A lone arginine sits among the glutamates and aspartates of this site, with a few hydrophobic side chains nearby. The target is a SUF system NifU family Fe-S cluster assembly protein from an Elusimicrobiota bacterium, possibly just one domain of it. All structures and outcomes here are computed, and none comes from an assay.

Target sequence: MGAFEEDLYRDVILDHFKNPRNKGVVNSPDIELTGANPFCGDEIQITAKLAGEKIQDLRINPNGCAISQASASMMAEALEGQSINEIKSRIQLFRNKMLSNGTDSWPEAMEDMESLEGVKKYPVRVKCAVLAWNTLSEGLAEYAIKGAGNKVALRHVEGE

The starting design, a 63-residue helical minibinder: VIRFSRLGRRLARFYLRRMLRRRGIDPPAIMPELEDDEDLFKAMRRHLGPEDVRRIMELVRRV

Modelled complex:
């Protein structure tokens, strides 16, 4: 059962890796982020356009392992079109589930991310899974500091 | 009576969303309306072919 379940979750991950959602770059973005994970060599570019309190267009351009690329795809699908407050809440939920053994159930909007729980037994792979989410989290924190109407550009480096 | 395990439901929903996208149907237009396993199974039958439904049901019953 465990091995069969893992095979099915692998299919979800592979679908996101082979068919990435929202891949690309937003033209003239309000938020432009790069993230790097020196432990596995993964990189990501995230660009976003805002409309009021919502992310109107969210694009990911990952380069790295299948876990980091699939996680970025899942993130983009779950967060596009959502308000900044909802996005912060979903990022916190993801981080709690992946980094802190949170027990909350995955909401329907984030259900594909259940497939990533298996990487928690491999600490290096957890860093792959969180790269896009930590990169976006840091970018949104900077956006809040600079205020609406200001462009955010930053680089995130995944720590130990 | 159609009943899925927790994992089976997640996977059935995943495959339905994948097939909706292949048909050009935006999953957020459909998926929020699927409140229970019966609704989900009806949506699978409505939007997928019988062979696809059969294949998905074989997979999700194993979990």
């Amino acid at each position: 059962m465990g091995a069969f379940e893992e095979d099915l979750y692998r299919d979800v991950i592979l679908d996101h890796f082979k068919n990435p959602r929202n891949k690309g770059v937003v033209n003239s973005p309000d938020i432009e982020l790069t993230g790097a994970n020196p432990f596995c060599g993964d990189e990501i570019q995230i660009t976003a356009k805002l409309a009021g309190e919502k992310i109107q267009d969210l694009r990911i351009n990952p380069n790295g392992c299948a876990i980091s690329q699939a996680s970025a795809s899942m993130m983009a699908e779950a967060l596009e079109g959502q308000s900044i407050n909802e996005i912060k809440s979903r990022i916190q939920l993801f981080r709690n589930k992946m980094l802190s053994n949170g027990t909350d159930s995955w909401p329907e909007a984030m259900e594909d991310m259940e497939s990533l729980e298996g990487v928690k037994k491999y600490p290096v792979r957890v860093k792959c899974a969180v790269l896009a989410w930590n990169t976006l989290s840091e970018g949104l924190a900077e956006y809040a500091i600079k205020g609406a109407g200001n462009k955010v550009a930053l680089r995130h480096v995944e720590g130990e | 009576v159609i009943r899925f395990s927790r994992l089976g439901r997640r996977l059935a929903r995943f495959y339905l969303r994948r097939m909706l996208r292949r048909r050009g149907i935006d999953p957020p237009a459909i998926m929020p309306e699927l409140e229970d396993d019966e609704d989900l199974f009806k949506a699978m039958r409505r939007h997928l072919g019988p062979e696809d439904v059969r294949r998905i049901m074989e997979l999700v019953r194993r979990v």

Every change is in the binder, and each variant is built on the running best, initially the starting design.

## Variant 1

Leu7Tyr, Arg13Lys and Phe14Asn: binding is predicted to be much looser than at the start. All three sit in helix 1, where Leu7 packs against target Glu5 and Tyr9, Arg13 forms salt bridges with target Glu108 and Glu111, and Phe14 rests on target Val12 and Asp15. The variant has no reliable pose, so we can't apportion the damage.

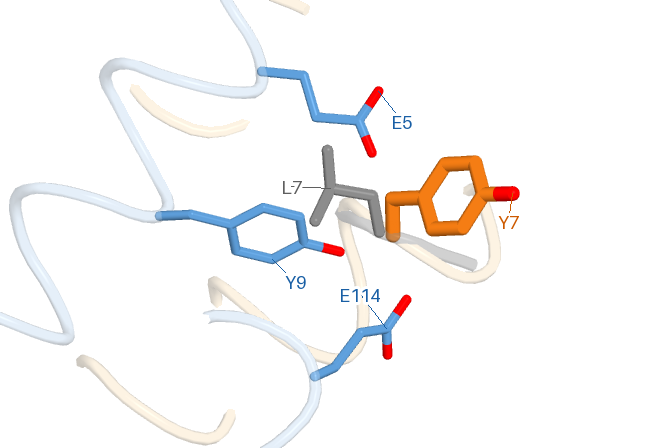
Leu7Tyr overlaid on the earlier pose near target Glu5, Tyr9 and Glu114, with the old side chain gray, the new orange and the target blue. Throughout, dashed lines are the polar contacts of just the one model drawn; only those that persist from model to model count as bonds in the text.

## Variant 2

Leu7Phe, Arg13Lys and Arg62Glu are predicted to disfavor complex formation. Arg62, in helix 4, normally lies against target Phe4. Bringing a negative charge toward this acidic surface could hurt, but placement is uncertain and the other changes are suspects too.

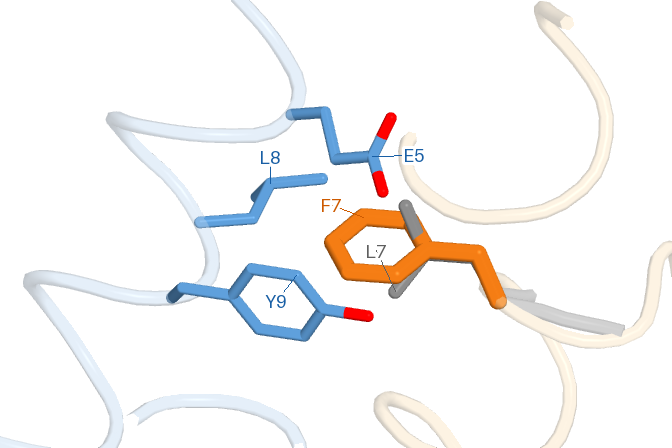
Leu7Phe on the earlier pose, beside target Glu5, Leu8 and Tyr9.

## Variant 3

With Arg10Asn, Arg18Lys and Leu34Ile, we'd expect much weaker binding. Arg10 bridges target Glu111 and Glu114 and hydrogen-bonds to the backbone of target Trp106. Arg18 pairs with target Asp15, while loop residue Leu34 only grazes target Glu108. No dependable pose emerges, though losing Arg10's charge and reach is a plausible cost.

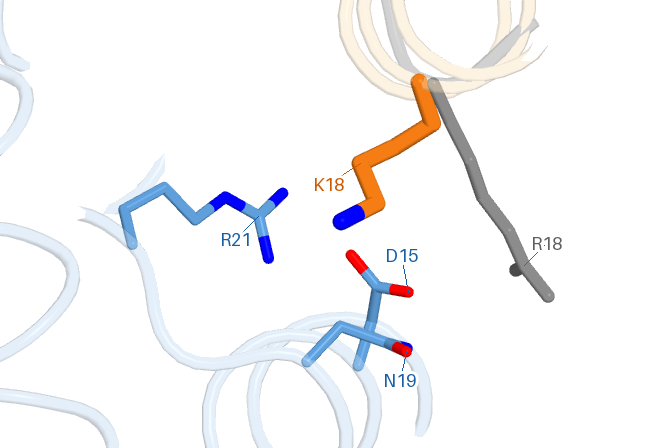
Arg18Lys on the earlier pose, near target Asp15, Asn19 and Arg21.

## Variant 4

Phe14Trp, Leu34Met and Arg62His give a looser predicted binder. Tryptophan may be too bulky for Phe14's spot on target Val12, but without a trustworthy pose or separate changes, that remains a guess.

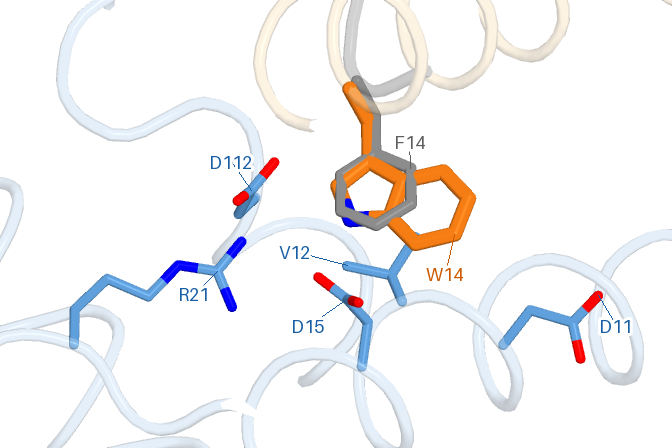
Phe14Trp on the earlier pose, with target Asp11, Val12 and Asp15.

## Variant 5

Arg6Pro is predicted to work against complex formation. It removes a salt bridge to target Glu114, and proline, lacking a backbone NH, may also distort helix 1. The model can't place this variant with confidence.

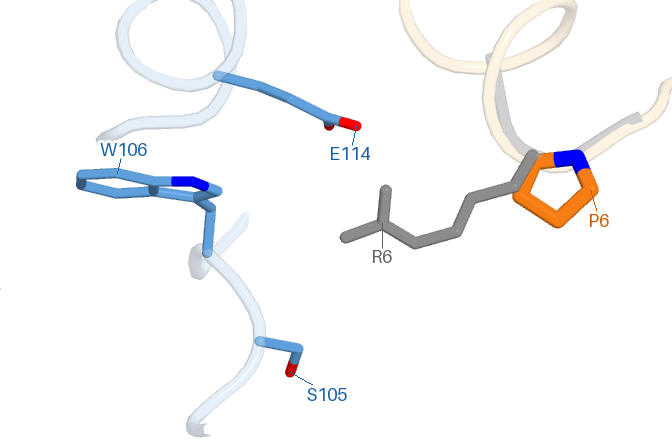
Arg6Pro on the earlier pose, near target Ser105, Trp106 and Glu114.

## Variant 6

For Arg10His, Phe14Val and Arg18Lys, expected binding is weaker than the running best's. The pose is unresolved, but histidine is short and mostly neutral, probably a poor stand-in for Arg10 between two target glutamates, and valine offers less packing surface than Phe14.

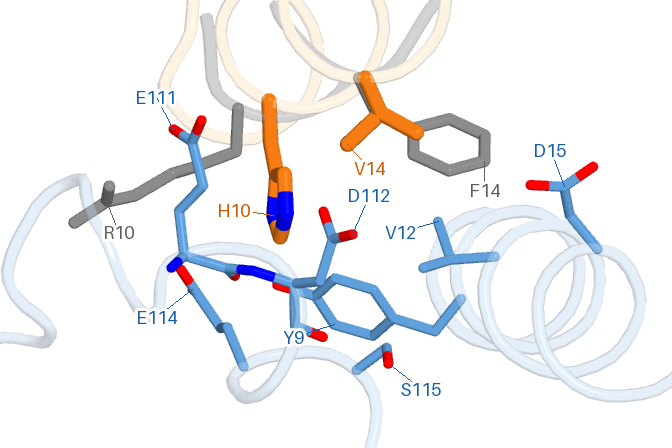
Arg10His and Phe14Val on the earlier pose, facing target Val12, Asp15, Glu111 and Glu114.

## Variant 7

Phe14Gly with Arg18Lys: predicted binding is looser, again with no credible pose. Glycine removes the ring covering target Val12 and tends to destabilize helices, which could explain it, though Arg18Lys isn't separated out. The starting design remains the running best.

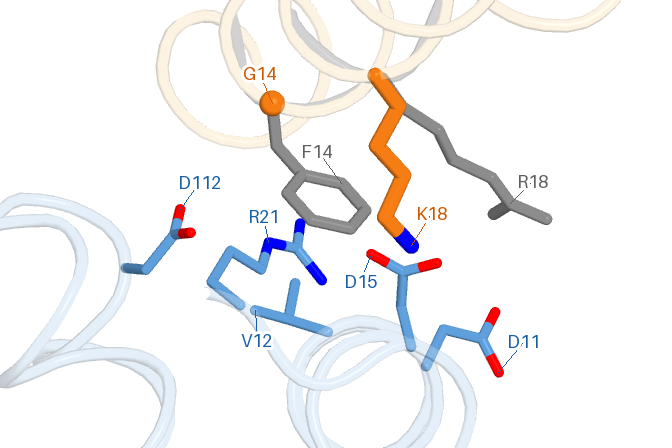
Phe14Gly and Arg18Lys on the earlier pose, near target Asp11, Val12 and Asp15.

## Variant 8

Pro28Lys and Leu59Arg are predicted to strongly favor complex formation, and both are carried forward. In helix 2, Pro28 has no lasting contact, whereas Lys28 packs on target Glu77 and hydrogen-bonds to its backbone. In helix 4, Leu59 only brushes target Phe4, whereas Arg59 forms a salt bridge with target Asp11.

Elsewhere, binder Phe14 gains packing on target Leu8 and Asp11, binder Tyr15 hydrogen-bonds to that aspartate, and binder Leu11 loses its packing on Leu8. Added positive charge should suit this surface, but the two changes share the credit.

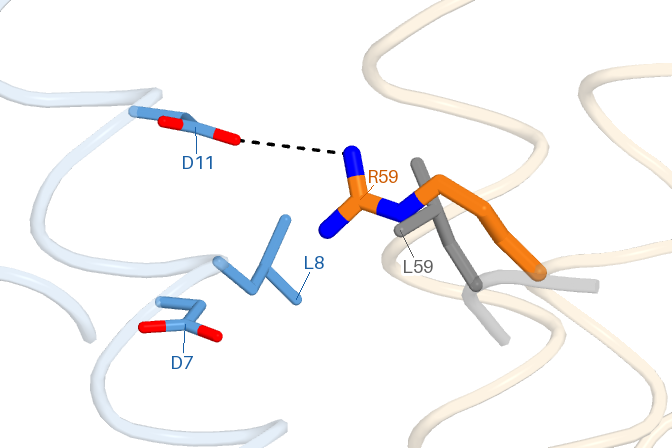
Leu59Arg with target Asp7, Leu8 and Asp11.

## Variant 9

With Arg10Tyr, we'd expect far weaker binding than the new running best's. The tyrosine packs on target Tyr9, Val12, Asp112 and Glu114 and hydrogen-bonds to the Asp112 backbone, but the salt bridges to target Glu111 and Glu114 are gone. Binder Phe14 and Lys28 also lose packing, although Leu11 regains some. The ring's new contacts apparently can't replace charge pairing.

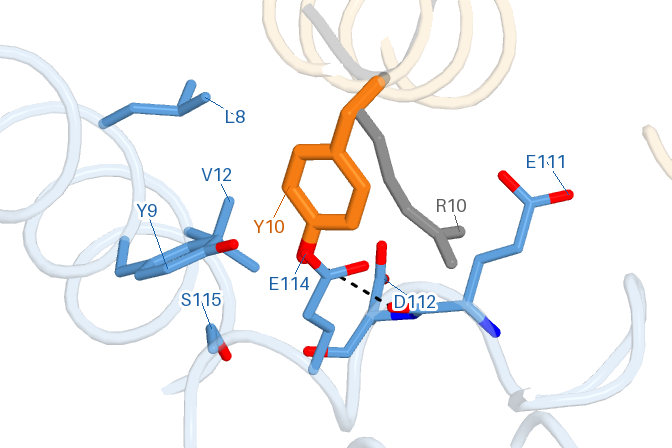
Arg10Tyr among target Tyr9, Val12, Glu111, Asp112 and Glu114.

## Variant 10

Arg21Glu makes the predicted complex much looser. Binder Arg21, in helix 1, lies against the target's own Arg21, a like charge, while pairing with target Glu77. Glutamate reverses this, pairing with the arginine but sitting close to Glu77. Binder Phe14 also slips off target Leu8, and Lys28 stops packing on Glu77. Matching the acid seems to matter more than matching the lone arginine.

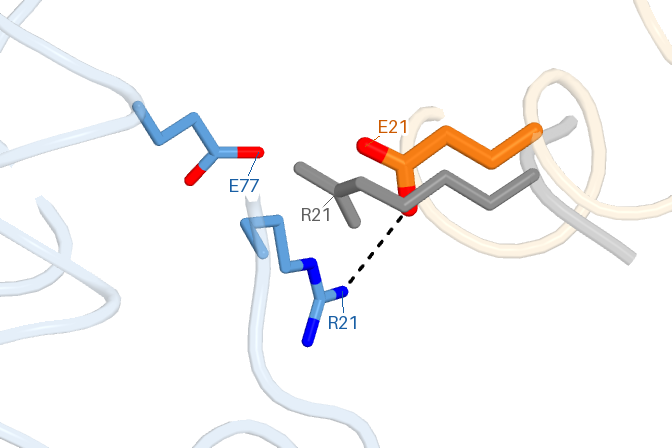
Arg21Glu beside target Arg21 and Glu77.

## Variant 11

Leu11Ile is predicted to favor complex formation and joins the running best. Leu11, in helix 1, now hardly reaches target Leu8, while isoleucine packs against it. Branching closer to the backbone presumably puts hydrophobic bulk where it fits better.

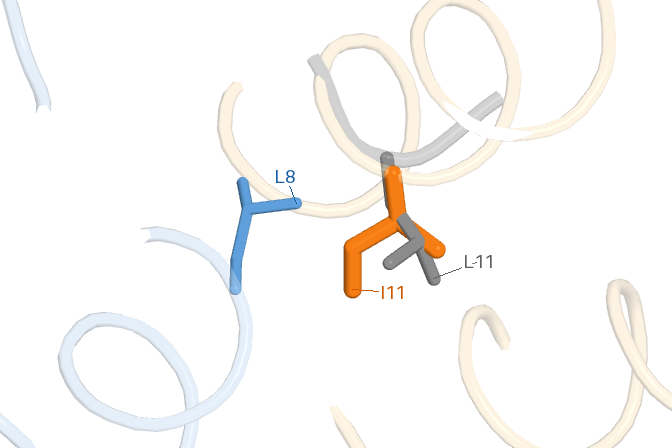
Leu11Ile next to target Leu8.

## Variant 12

For Phe14Tyr with Arg17Gln, we'd expect much weaker binding. Tyr14 keeps most of the ring's packing and hydrogen-bonds to the backbone of target Asp11, but loses target Asp15. Further along helix 1, Gln17 trades salt bridges with target Glu111 and Asp112 for a hydrogen bond to Glu111, and binder Arg10 loses its own Glu111 bridge. The weakened charge network is a likely cause, though the tyrosine may contribute.

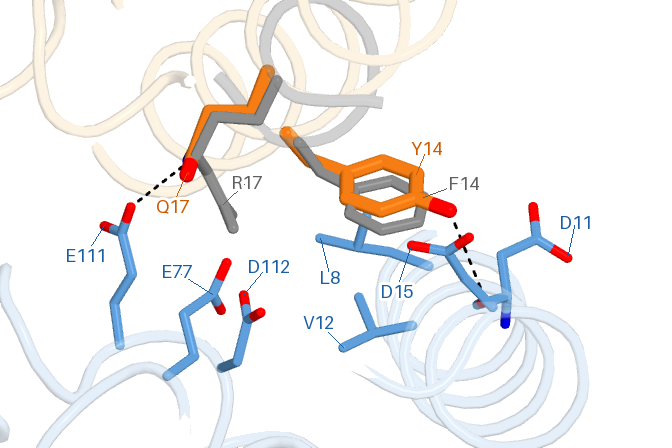
Phe14Tyr and Arg17Gln with target Asp11, Val12, Asp15, Glu111 and Asp112.

## Variant 13

Ile30Val, Glu58Asp and Val60Ala: predicted binding is on par with the running best, which stays. These helix 2 and helix 4 positions make no sustained target contact before or after, which probably explains the tolerance.

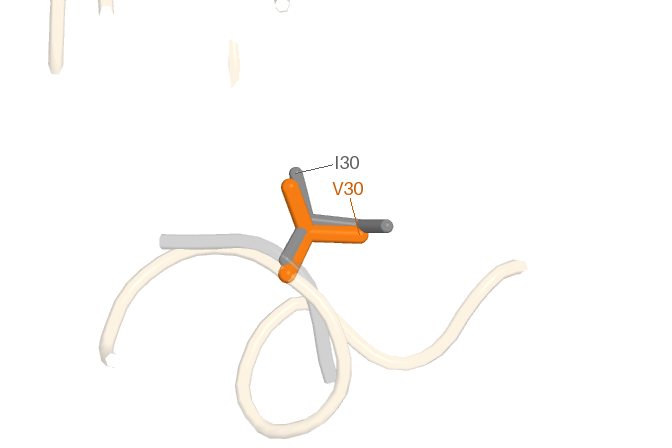
Ile30Val, with no target residue close enough to show.

## Variant 14

Met19Leu is predicted to leave complex formation essentially unaffected, and isn't kept. Although it sits in helix 1, neither side chain engages the target consistently.

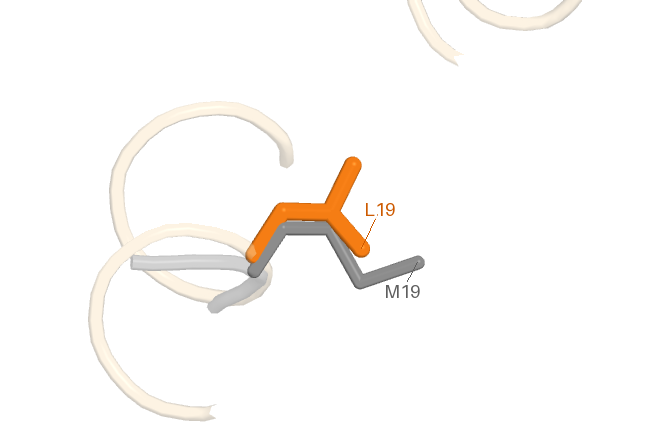
Met19Leu, with no target residue in range.

## Variant 15

With Arg13Lys and Phe14Ile, expected binding is far weaker, and no reliable pose remains. Arg13 normally bridges target Glu108 and Glu111, and Phe14 spans target Leu8, Asp11, Val12 and Asp15. Lysine keeps the charge but lacks arginine's broad hydrogen-bonding head, and isoleucine lacks the flat ring. Either could be responsible.

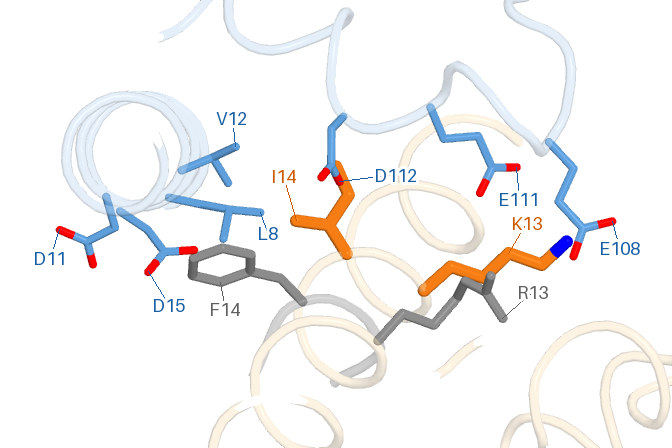
Arg13Lys and Phe14Ile on the earlier pose, near target Leu8, Val12, Glu108 and Glu111.

## Variant 16

Arg6Lys, Glu33Ala and Arg54Ala give about the same predicted binding and aren't kept. Positions 33 and 54 stay clear of the target, but Lys6 gives up Arg6's salt bridges to target Glu5 and Glu114. Those bridges look dispensable, so Arg6Pro may have suffered more from its backbone than from lost pairing.

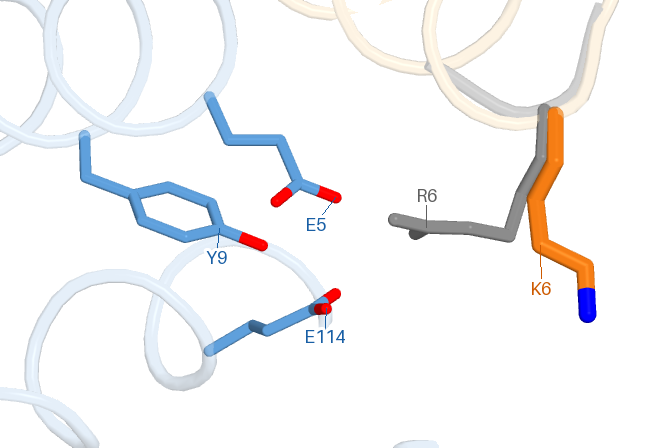
Arg6Lys near target Glu5, Tyr9 and Glu114.

## Variant 17

Arg18Lys, Phe41Tyr and Asp52Glu are predicted to favor complex formation, and all are carried forward. Arg18 packs on target Asp15 in the running best, while Lys18 only skims it. Positions 41 and 52, in helices 3 and 4, have no persistent target contact either way. The contacts don't explain this gain, but it suggests Arg18Lys wasn't the main problem in earlier variants.

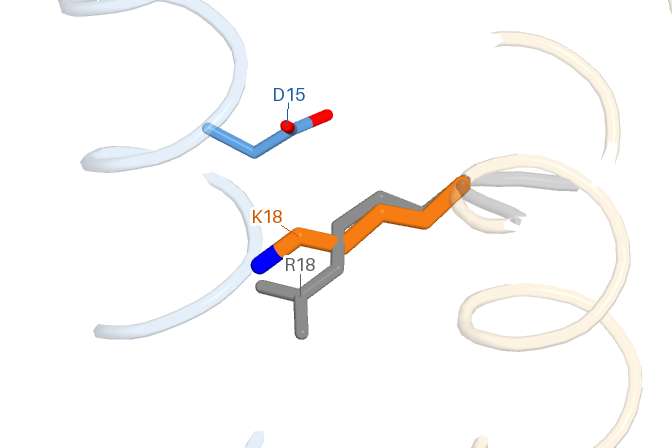
Arg18Lys beside target Asp15.

## Variant 18

For Leu34Val with Asp36Asn, we'd expect binding on par with the running best's, so neither is kept. Both loop positions lack stable target contacts before and after.

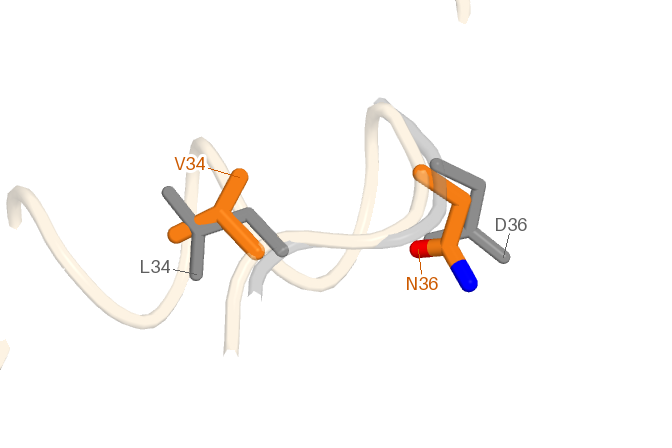
Leu34Val and Asp36Asn, with no target residue nearby.

## What this target wants

The best design overall is variant 17, carrying Leu11Ile, Arg18Lys, Pro28Lys, Phe41Tyr, Asp52Glu and Leu59Arg. Its interface is modelled with confidence, and it is predicted to bind far better than the start.

Final sequence: VIRFSRLGRRIARFYLRKMLRRRGIDPKAIMPELEDDEDLYKAMRRHLGPEEVRRIMERVRRV

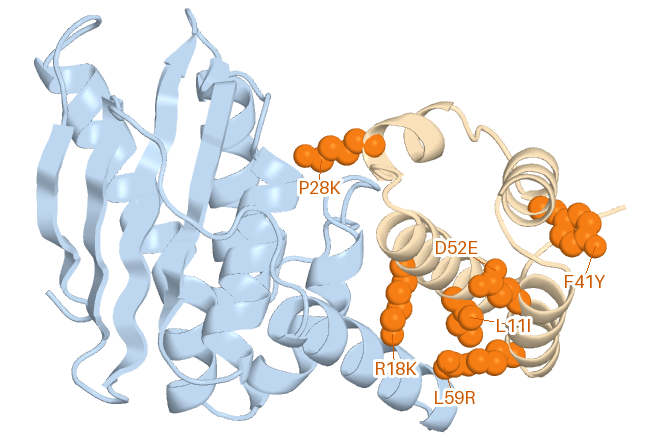
The final complex, with the target pale blue, the binder pale orange and side chains that differ from the start as orange spheres.

The predictions favor long, positive side chains along helix 1: binder Arg10, Arg13 and Arg17 for target Glu108, Glu111, Asp112 and Glu114, and binder Arg21 for target Glu77. The evidence is cleanest at 10 and 21, which were changed alone. Binder Lys28 and Arg59, gained together, extend the interface to target Glu77 and Asp11, with binder Tyr15 also hydrogen-bonding to Asp11.

The hydrophobic patch favors binder Ile11 on target Leu8 and Phe14 across target Leu8 and Val12, while binder Leu7, Arg62 and Val63 cover target Phe4. Every replacement of Phe14 fares worse in the predictions, though always alongside other changes.

The models argue against removing the charge at binder position 10, putting an acid at 21 or placing proline at 6. Lysine appears acceptable at 6 and 18, and positions away from the target mostly tolerate modest changes.